# Fitting a helical minibinder to a HicA toxin

How can a binder complement a surface where positively charged arginines, histidines and serines lie alongside nonpolar side chains? Charged and polar groups need partners to replace the water they lose on binding, while nonpolar groups need a close fit. That is the problem posed by this site on a type II toxin-antitoxin system HicA family toxin from Limisphaerales.

The target sequence, which may be one domain of the protein: MPRPHKADDVFRILREHDARFMIFTNRGKGSHRMVFHPDVQGQRRSFPLPYHRGREIQRGLLKALIRRFDLPANLFD

The starting design, a 90-residue minibinder: GEEEEEEEEKEELREEIFEAEYLLAEYYEVAEDYGDEEFAEEFSELLDEASDIADELEDKDKLDEAKKEFKKVKKEMKKLIKKMYKKIFQ

Predicted starting complex, target first:
Amino acid sequence: MPRPHKADDVFRILREHDARFMIFTNRGKGSHRMVFHPDVQGQRRSFPLPYHRGREIQRGLLKALIRRFDLPANLFD
Amino acid sequence: GEEEEEEEEKEELREEIFEAEYLLAEYYEVAEDYGDEEFAEEFSELLDEASDIADELEDKDKLDEAKKEFKKVKKEMKKLIKKMYKKIFQ
């Protein structure tokens, strides 16, 4: 079960797990961050993560990150 | 009292917005997998709008404004989802 994490902690955990993760400010108005990895089973993949300072990321979004990037199920435990 | 009722309404709206953010991120994923950059960008833009509303919701003077803006986001979400699936499954 994922523990609560703020967005910046999520980014740190992702990059500690795999240094190829890149985090971009989205084009335009830019409240979210684009999480990018160049090689998930041979494909580049992106996921838009809402960015709210001072708020923890919803557990459903953490699970979605795990699914999208084929990450260990316990990465955010 | 009125203060407690307003905080409950604010919390309910916040939950709706976060649910919308989750769905928009998943629809972004669908659009990216389908290979249609235009849909992915549109879902990303709606996600930004929802996120901005959530940030502004913390101001009590803006609860009614946030409700109005989020209603627009929900309408655009529905239209965009229908449009994408019509194109995918036509």
């Amino acid at each position: 079960m994922p523990r609560p994490h703020k967005a910046d902690d999520v980014f740190r955990i992702l990059r500690e797990h795999d240094a190829r993760f890149m985090i971009f400010t989205n084009r335009g108005k830019g409240s979210h961050r684009m999480v990018f990895h160049p090689d998930v089973q041979g494909q580049r993949r992106s996921f838009p993560l809402p960015y709210h300072r001072g708020r923890e990321i919803q557990r459903g979004l953490l699970k979605a990150l795990i699914r999208r990037f084929d990450l260990p199920a316990n990465l955010f435990d | 009292g009125e203060e407690e009722e307003e905080e409950e309404e604010k919390e309910e709206l916040r939950e709706e917005i976060f649910e919308a953010e989750y769905l928009l991120a998943e629809y972004y994923e669908v659009a990216e997998d389908y290979g249609d950059e235009e849909f992915a960008e549109e879902f990303s833009e709606l996600l930004d709008e929802a996120s901005d509303i959530a940030d502004e919701l913390e101001d009590k003077d803006k609860l009614d404004e946030a409700k109005k803006e989020f209603k627009k986001v929900k309408k655009e979400m529905k239209k965009l989802i229908k449009k994408m699936y019509k194109k995918i499954f036509q």

All structures and binding effects described here are computed rather than measured. Each candidate makes one mutation in the template, meaning the best binder design so far.

## 1. Y28S

Q: Binder Y28, in helix 1, rests against the target's M34, S46 and P48. What happens when it becomes serine?

A: Predicted binding is reduced, and the candidate has no reliably modelled position on the target. Serine is probably too small to cover the surface that the tyrosine ring covers.

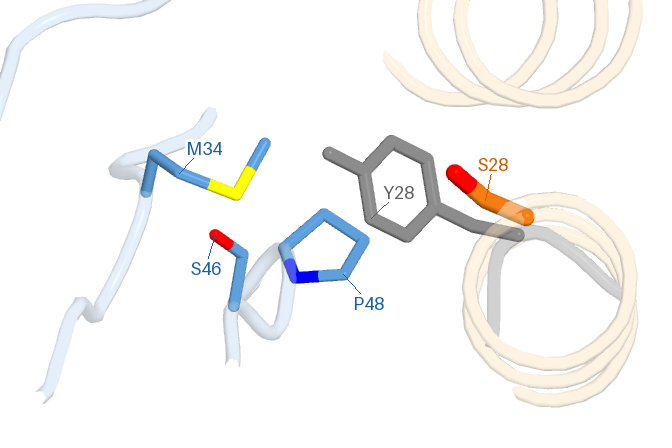
Y28S is overlaid on the template's pose, with the old side chain in gray, the new one in orange and target residues M34, S46 and P48 in blue. The close-ups each come from a single predicted structure, whose polar contacts are dashed; the text counts only contacts that most of the models share.

## 2. A25Y

Q: The methyl group of binder A25, in helix 1, sits against the target's F47 and P48. How does a tyrosine fare here?

A: It underperforms in silico, and no dependable binding arrangement emerges. The likely reason is crowding: where a helix approaches the target closely, there may be little room for a ring.

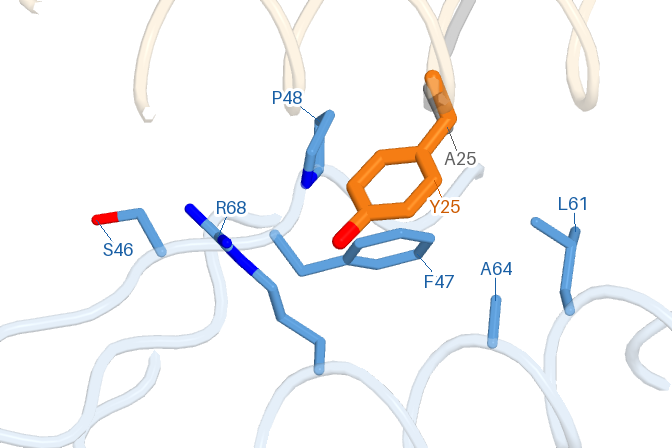
A25Y is laid onto the template's pose near target residues F47, P48, L61 and A64.

## 3. E32K

Q: Binder E32, in helix 1, lies against the target's S46, hydrogen bonds to its backbone and side chain, and forms a salt bridge with target R68. What does lysine do in its place?

A: The mutation is predicted to impair binding, and the binder's placement becomes uncertain. Lysine's charged amino group cannot accept hydrogen bonds and would presumably repel the arginine.

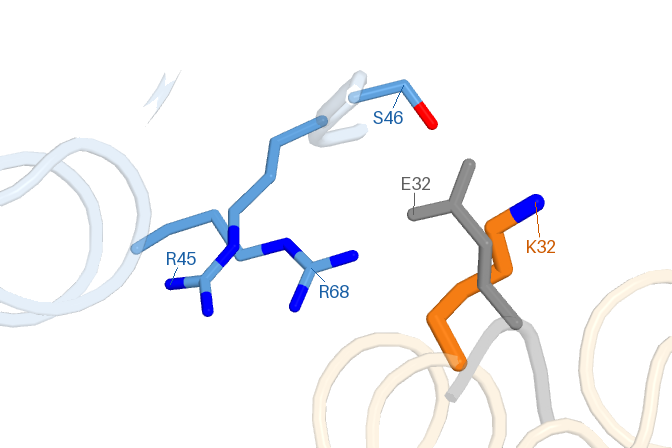
E32K is shown with target residues R45, S46 and R68.

## 4. E41Y

Q: In helix 2, binder E41 forms a salt bridge with the target's R27. What follows from exchanging it for tyrosine?

A: The candidate scores below the template, with a modelled complex too uncertain to reveal new contacts. Loss of the charge pair is a plausible cause, since tyrosine is neutral.

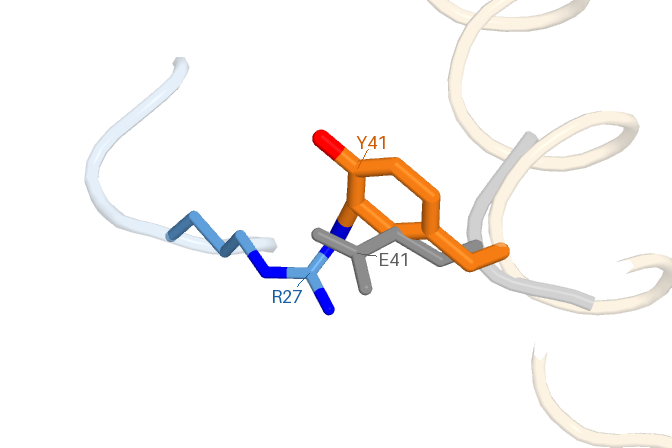
E41Y appears beside target residue R27.

## 5. L47K

Q: Binder L47, in helix 2, nestles against the target's H32 and P48. How does lysine compare?

A: Predicted binding is reduced, and the candidate cannot be placed with confidence. Lysine probably fits these rings less snugly than branched leucine, and its charge would be costly to shield from water.

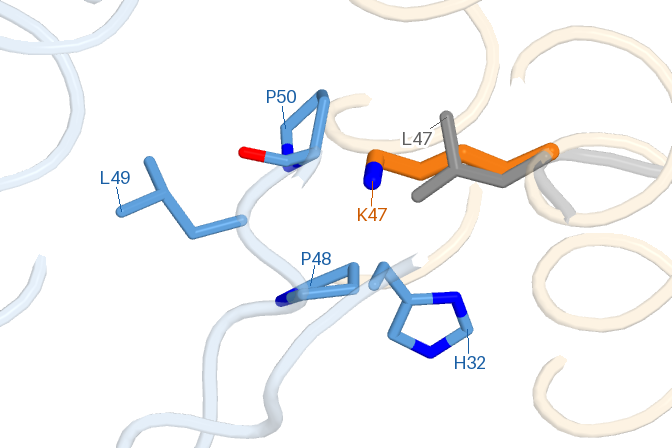
L47K is superimposed on the template's pose with target residues H32, P48, L49 and P50.

## 6. D55I

Q: Binder D55, in helix 2, hydrogen bonds to the target's H52. What is the effect of isoleucine here?

A: Isoleucine is predicted to impair binding, and the model gives no trustworthy pose. A hydrocarbon side chain cannot keep the hydrogen bond to histidine, which may account for the decline.

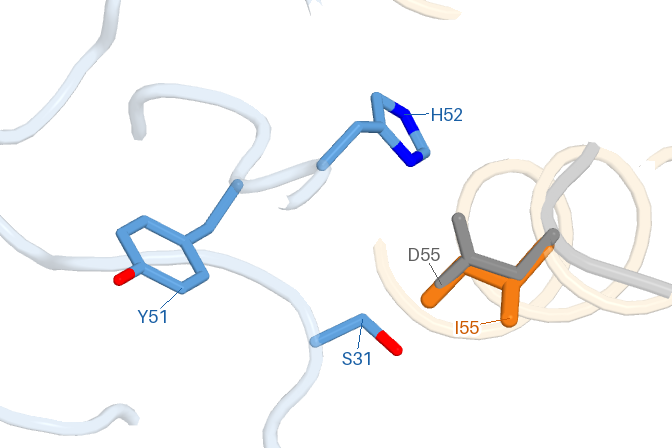
D55I is laid onto the template's pose beside target residues S31, Y51 and H52.

## 7. Y28V

Q: Binder Y28 contacts the target's M34, S46 and P48. How does the design respond to valine, a branched nonpolar residue?

A: It underperforms the template in silico, again without a well-defined complex. Taken with the serine result, this suggests that a short side chain is insufficient here, whether polar or nonpolar.

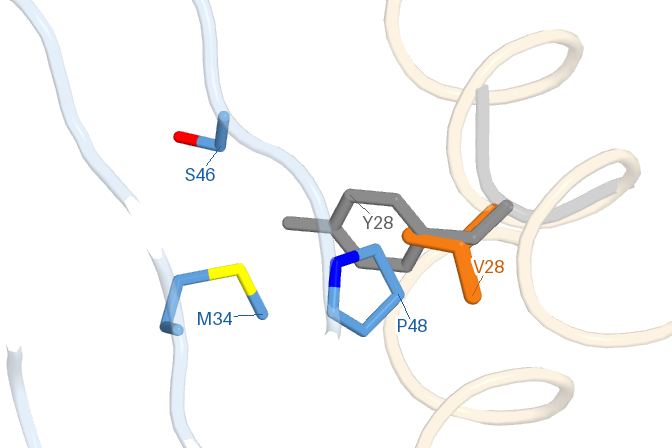
Y28V is overlaid on the template's pose with target residues M34, S46 and P48.

## 8. A54I

Q: Binder A54, in helix 2, only grazes the target's H52. What happens when it grows into isoleucine?

A: Predicted binding is improved, and A54I joins the template. I54 reaches the target's R55, so added packing is a likely contributor. Elsewhere, binder Y22 gains contact with target A64 and a hydrogen bond to target R67. Meanwhile, binder F18 leaves target R55, and binder E21 loses its packing with target P50 and its hydrogen bond to target H52. The benefit may therefore reflect a wider adjustment of the interface.

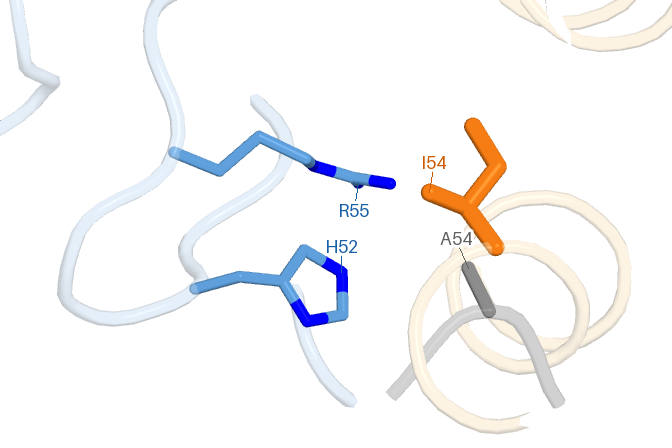
A54I is shown with target residues H52 and R55.

## 9. E32Q

Q: Binder E32 hydrogen bonds to the target's S46 and pairs with its R68. What comes of glutamine, similar in shape but uncharged?

A: This candidate scores below the template. Q32 hydrogen bonds to target R68, but the salt bridge and the contacts with target S46 are gone. Together with E32K, this suggests that the position depends on the negatively charged carboxylate.

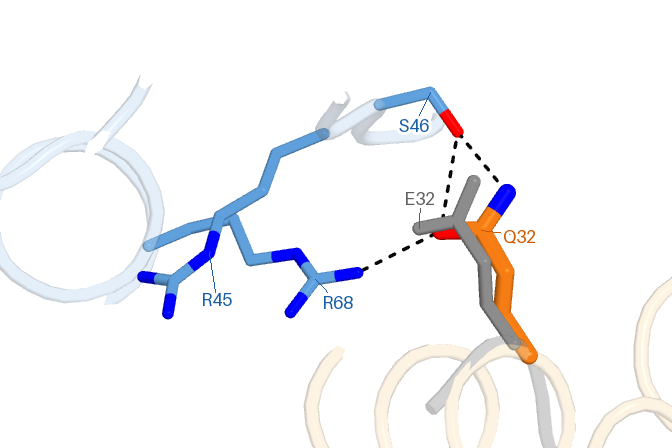
E32Q is drawn among target residues R45, S46 and R68.

## 10. Y28L

Q: In the current template, binder Y28 lies against the target's M34 and P48 and hydrogen bonds to its S46. How does leucine perform?

A: Predicted binding is sharply reduced, and the binder's position is unresolved. Leucine reaches farther than valine, but it lacks the flat ring and the hydroxyl, either of which may matter.

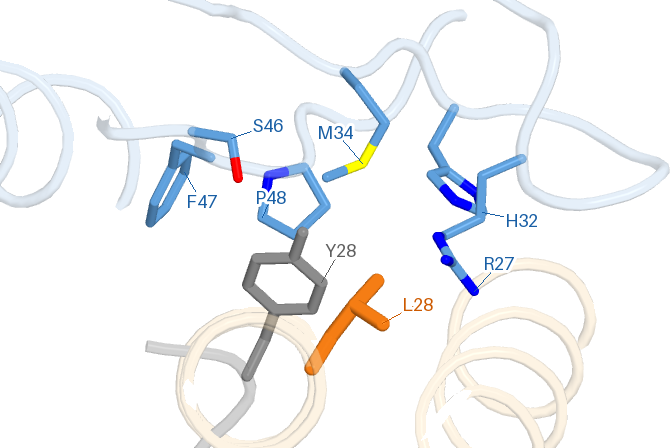
Y28L appears with target residues including M34, S46, F47 and P48.

## 11. Y22L

Q: Binder Y22, in helix 1, touches the target's G60 and A64 and hydrogen bonds to its R67. How does leucine perform at this position?

A: It outperforms the template in silico by a wide margin, so Y22L is carried forward alongside A54I. L22 sits against target G60 and L61. Binder E21 regains its contacts with target P50 and H52, although binder D48 loses hydrogen bonds to the target backbone and binder R14 approaches the like-charged target R55. Glycine leaves a shallow space on the target's helix, and a medium nonpolar side chain may settle there more easily than a long aromatic one.

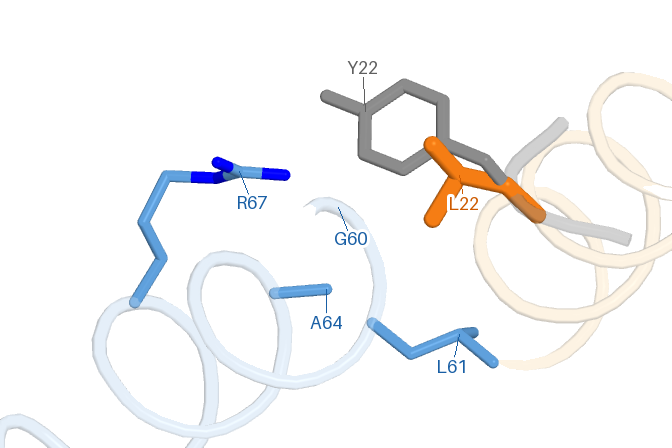
Y22L is shown with target residues G60, L61, A64 and R67.

## 12. E58D

Q: Binder E58, in helix 2, makes a salt bridge with the target's R55. What does shortening it to aspartate do?

A: The mutation is predicted to improve binding and becomes part of the template. D58 makes the same salt bridge, so the contacts alone do not explain the gain. One possibility is that the shorter side chain gives up less freedom of motion on pairing.

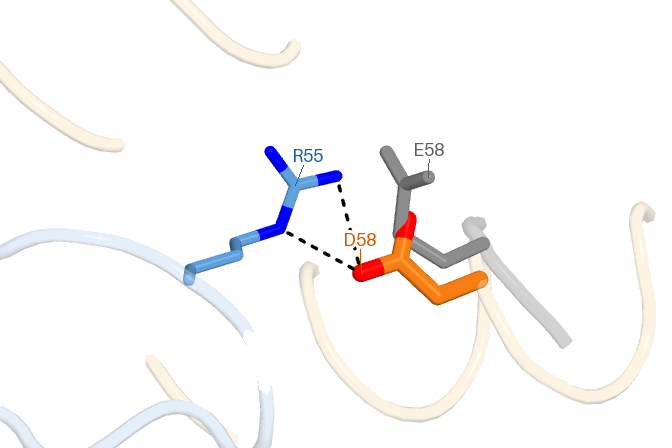
E58D appears next to target residue R55.

## 13. L22A

Q: Binder L22 meets the target's G60 and L61. What happens when it is trimmed to alanine?

A: The candidate scores far below the template. A22 touches target G60 but no longer L61. Contacts shift elsewhere too, with binder F18 and E21 losing their packing against target R55 and P50, respectively. A methyl group probably fills too little of the space beside the target's helix.

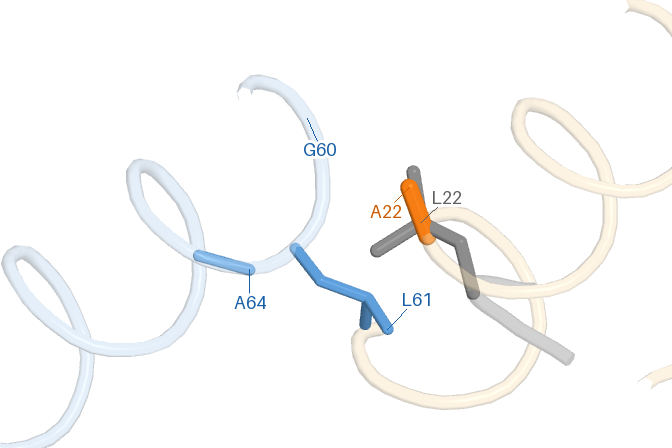
L22A is drawn with target residues G60, L61 and A64.

## 14. L47Y

Q: Binder L47 now contacts the target's H32, P48 and P50. What is the effect of tyrosine?

A: Predicted binding is greatly reduced, with no convincing pose. The ring may be too bulky for this space. Since lysine also underperforms, the position appears sensitive to both shape and polarity.

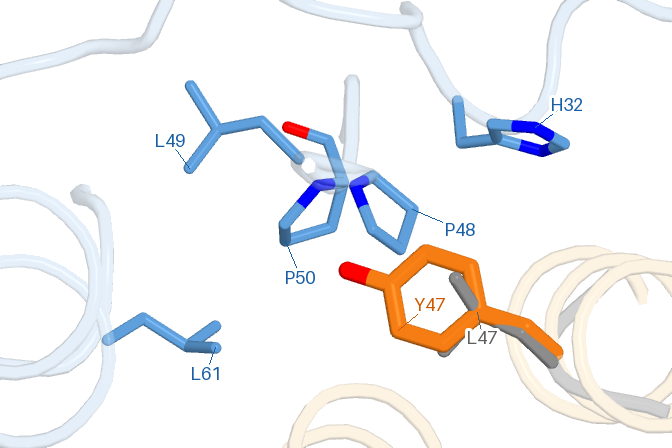
L47Y is shown among target residues H32, P48, L49, P50 and L61.

## 15. L22V

Q: Binder L22 lies against the target's G60 and L61. How does valine compare?

A: Predicted binding is essentially unchanged, and the template keeps leucine. V22 contacts only target G60, but binder E21 picks up packing with target L61 and a hydrogen bond to target Q58. Valine may supply enough nonpolar bulk, where alanine does not, for neighboring contacts to make up the difference.

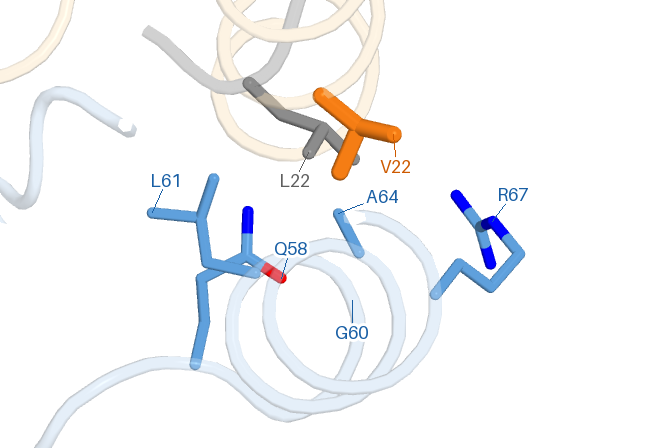
L22V appears with target residues Q58, G60, L61, A64 and R67.

## 16. Y28I

Q: Binder Y28 spans the target's M34, S46 and P48. What follows from substituting isoleucine?

A: The mutation is predicted to impair binding severely. I28 retains only the contact with target P48. Although polar contacts appear elsewhere, binder E32 loses its hydrogen bond to the backbone of target S46 and its salt bridge with target R68. Serine, valine, leucine and isoleucine all underperform, suggesting that tyrosine's reach matters and may also help position E32, one helical turn away.

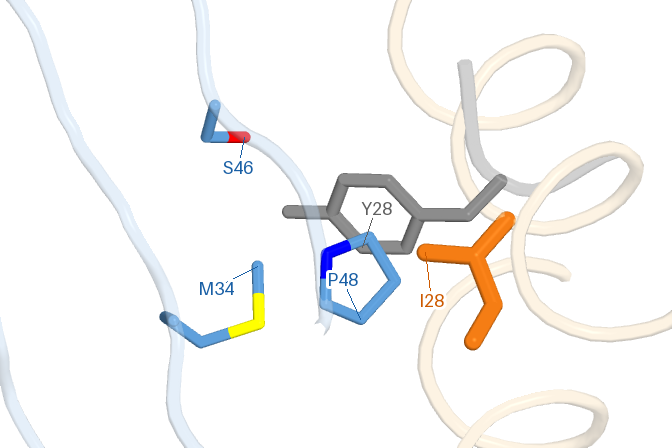
Y28I is drawn with target residues M34, S46 and P48.

## 17. L22R

Q: Binder L22 touches the target's G60 and L61. How does the design respond to arginine?

A: It underperforms in silico. R22 keeps contact with target G60 alone, and binder E21 loses its hydrogen bond to target H52. A long, positive side chain probably suits this spot poorly, especially with target R67 nearby.

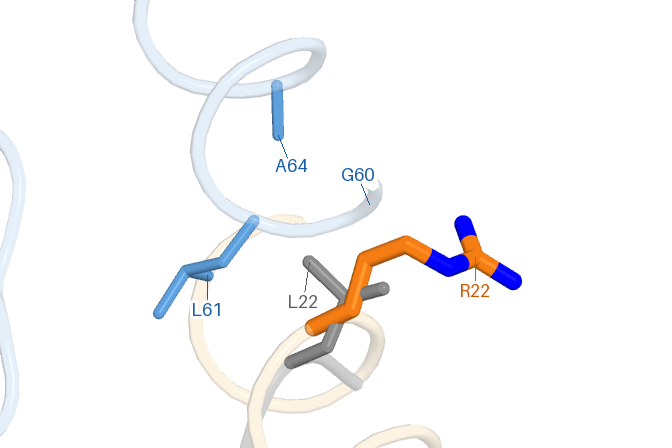
L22R is shown beside target residues G60, L61 and A64.

## 18. D52E

Q: Binder D52, in helix 2, hydrogen bonds to the target's S31. What does lengthening it to glutamate do?

A: The candidate scores about level with the template, which retains aspartate. E52 makes no persistent contact with the target, so the original hydrogen bond probably contributes little.

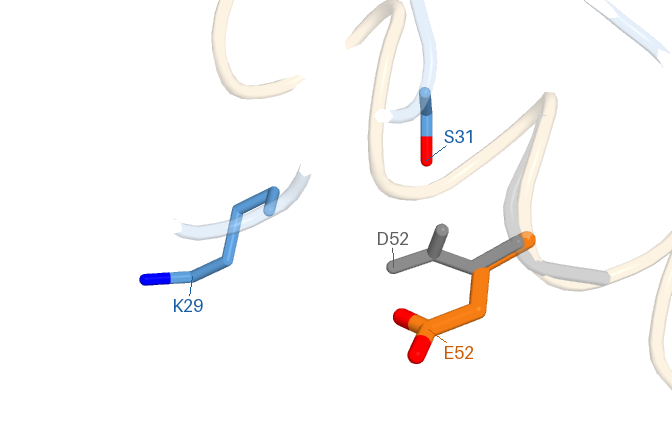
D52E appears with target residues K29 and S31.

## 19. S51E

Q: Binder S51, in helix 2, lightly brushes the target's S31, P50 and H52. What happens when it becomes glutamate?

A: Predicted binding is strongly reduced. Yet E51 hydrogen bonds to the backbones and side chains of target S31 and H32, and presses against both as well as target P50 and H52. Binder D48, meanwhile, loses its packing with target S31 and H32. The new contacts do not explain the decline by themselves, but burying a charge and displacing a neighbor may cost more than they repay.

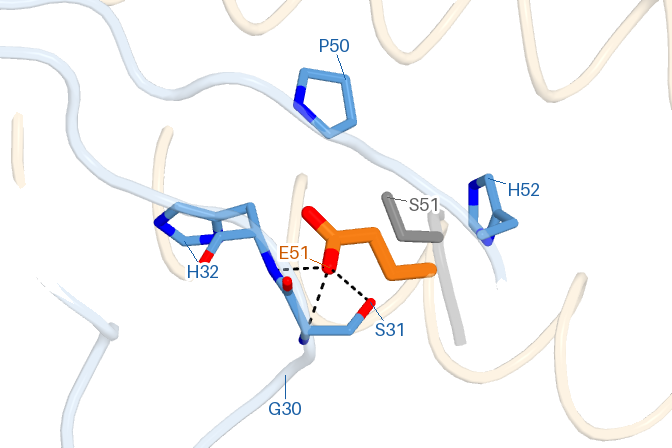
S51E is drawn among target residues G30, S31, H32, P50 and H52.

## What this target wants from a binder

The best design is candidate 12, which combines A54I, Y22L and E58D. It far outperforms the starting design in silico, and its interface is predicted with confidence.

Its sequence: GEEEEEEEEKEELREEIFEAELLLAEYYEVAEDYGDEEFAEEFSELLDEASDIIDELDDKDKLDEAKKEFKKVKKEMKKLIKKMYKKIFQ

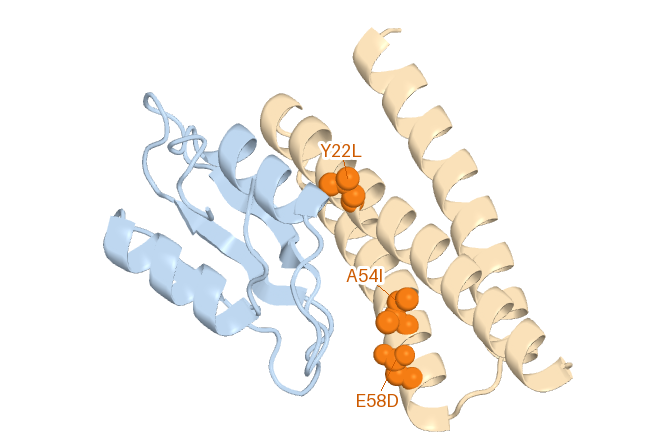
The final complex shows the target in pale blue and the binder in pale orange, with the side chains introduced by Y22L, A54I and E58D as orange spheres.

The predictions favor a closely fitted center, with binder A25, Y28 and L47 gathered around the target's P48. That means a small residue at position 25, tyrosine at 28 and leucine at 47. Facing the target's G60, binder position 22 does best with a medium, branched nonpolar side chain, either leucine or valine. At binder position 54, isoleucine is preferred to alanine, and in the final model it rests against target H52.

Around this center, the predictions favor acidic side chains. Binder E32 engages target S46 and R68, binder D55 hydrogen bonds to target H52, and binder D58 pairs with target R55. Glutamate is also preferred to tyrosine at binder position 41, although its salt bridge is absent from the final model. Binder position 52 accepts either acid.

The changes to avoid in the binder, according to these predictions, are smaller side chains at 28, tyrosine at 22, 25 or 47, alanine at 22, positive charge at 22, 32 or 47, and removal of the acid at 32 or 55. Glutamate at 51 is also disfavored, which shows that a side chain can gain contacts while predicted binding falls.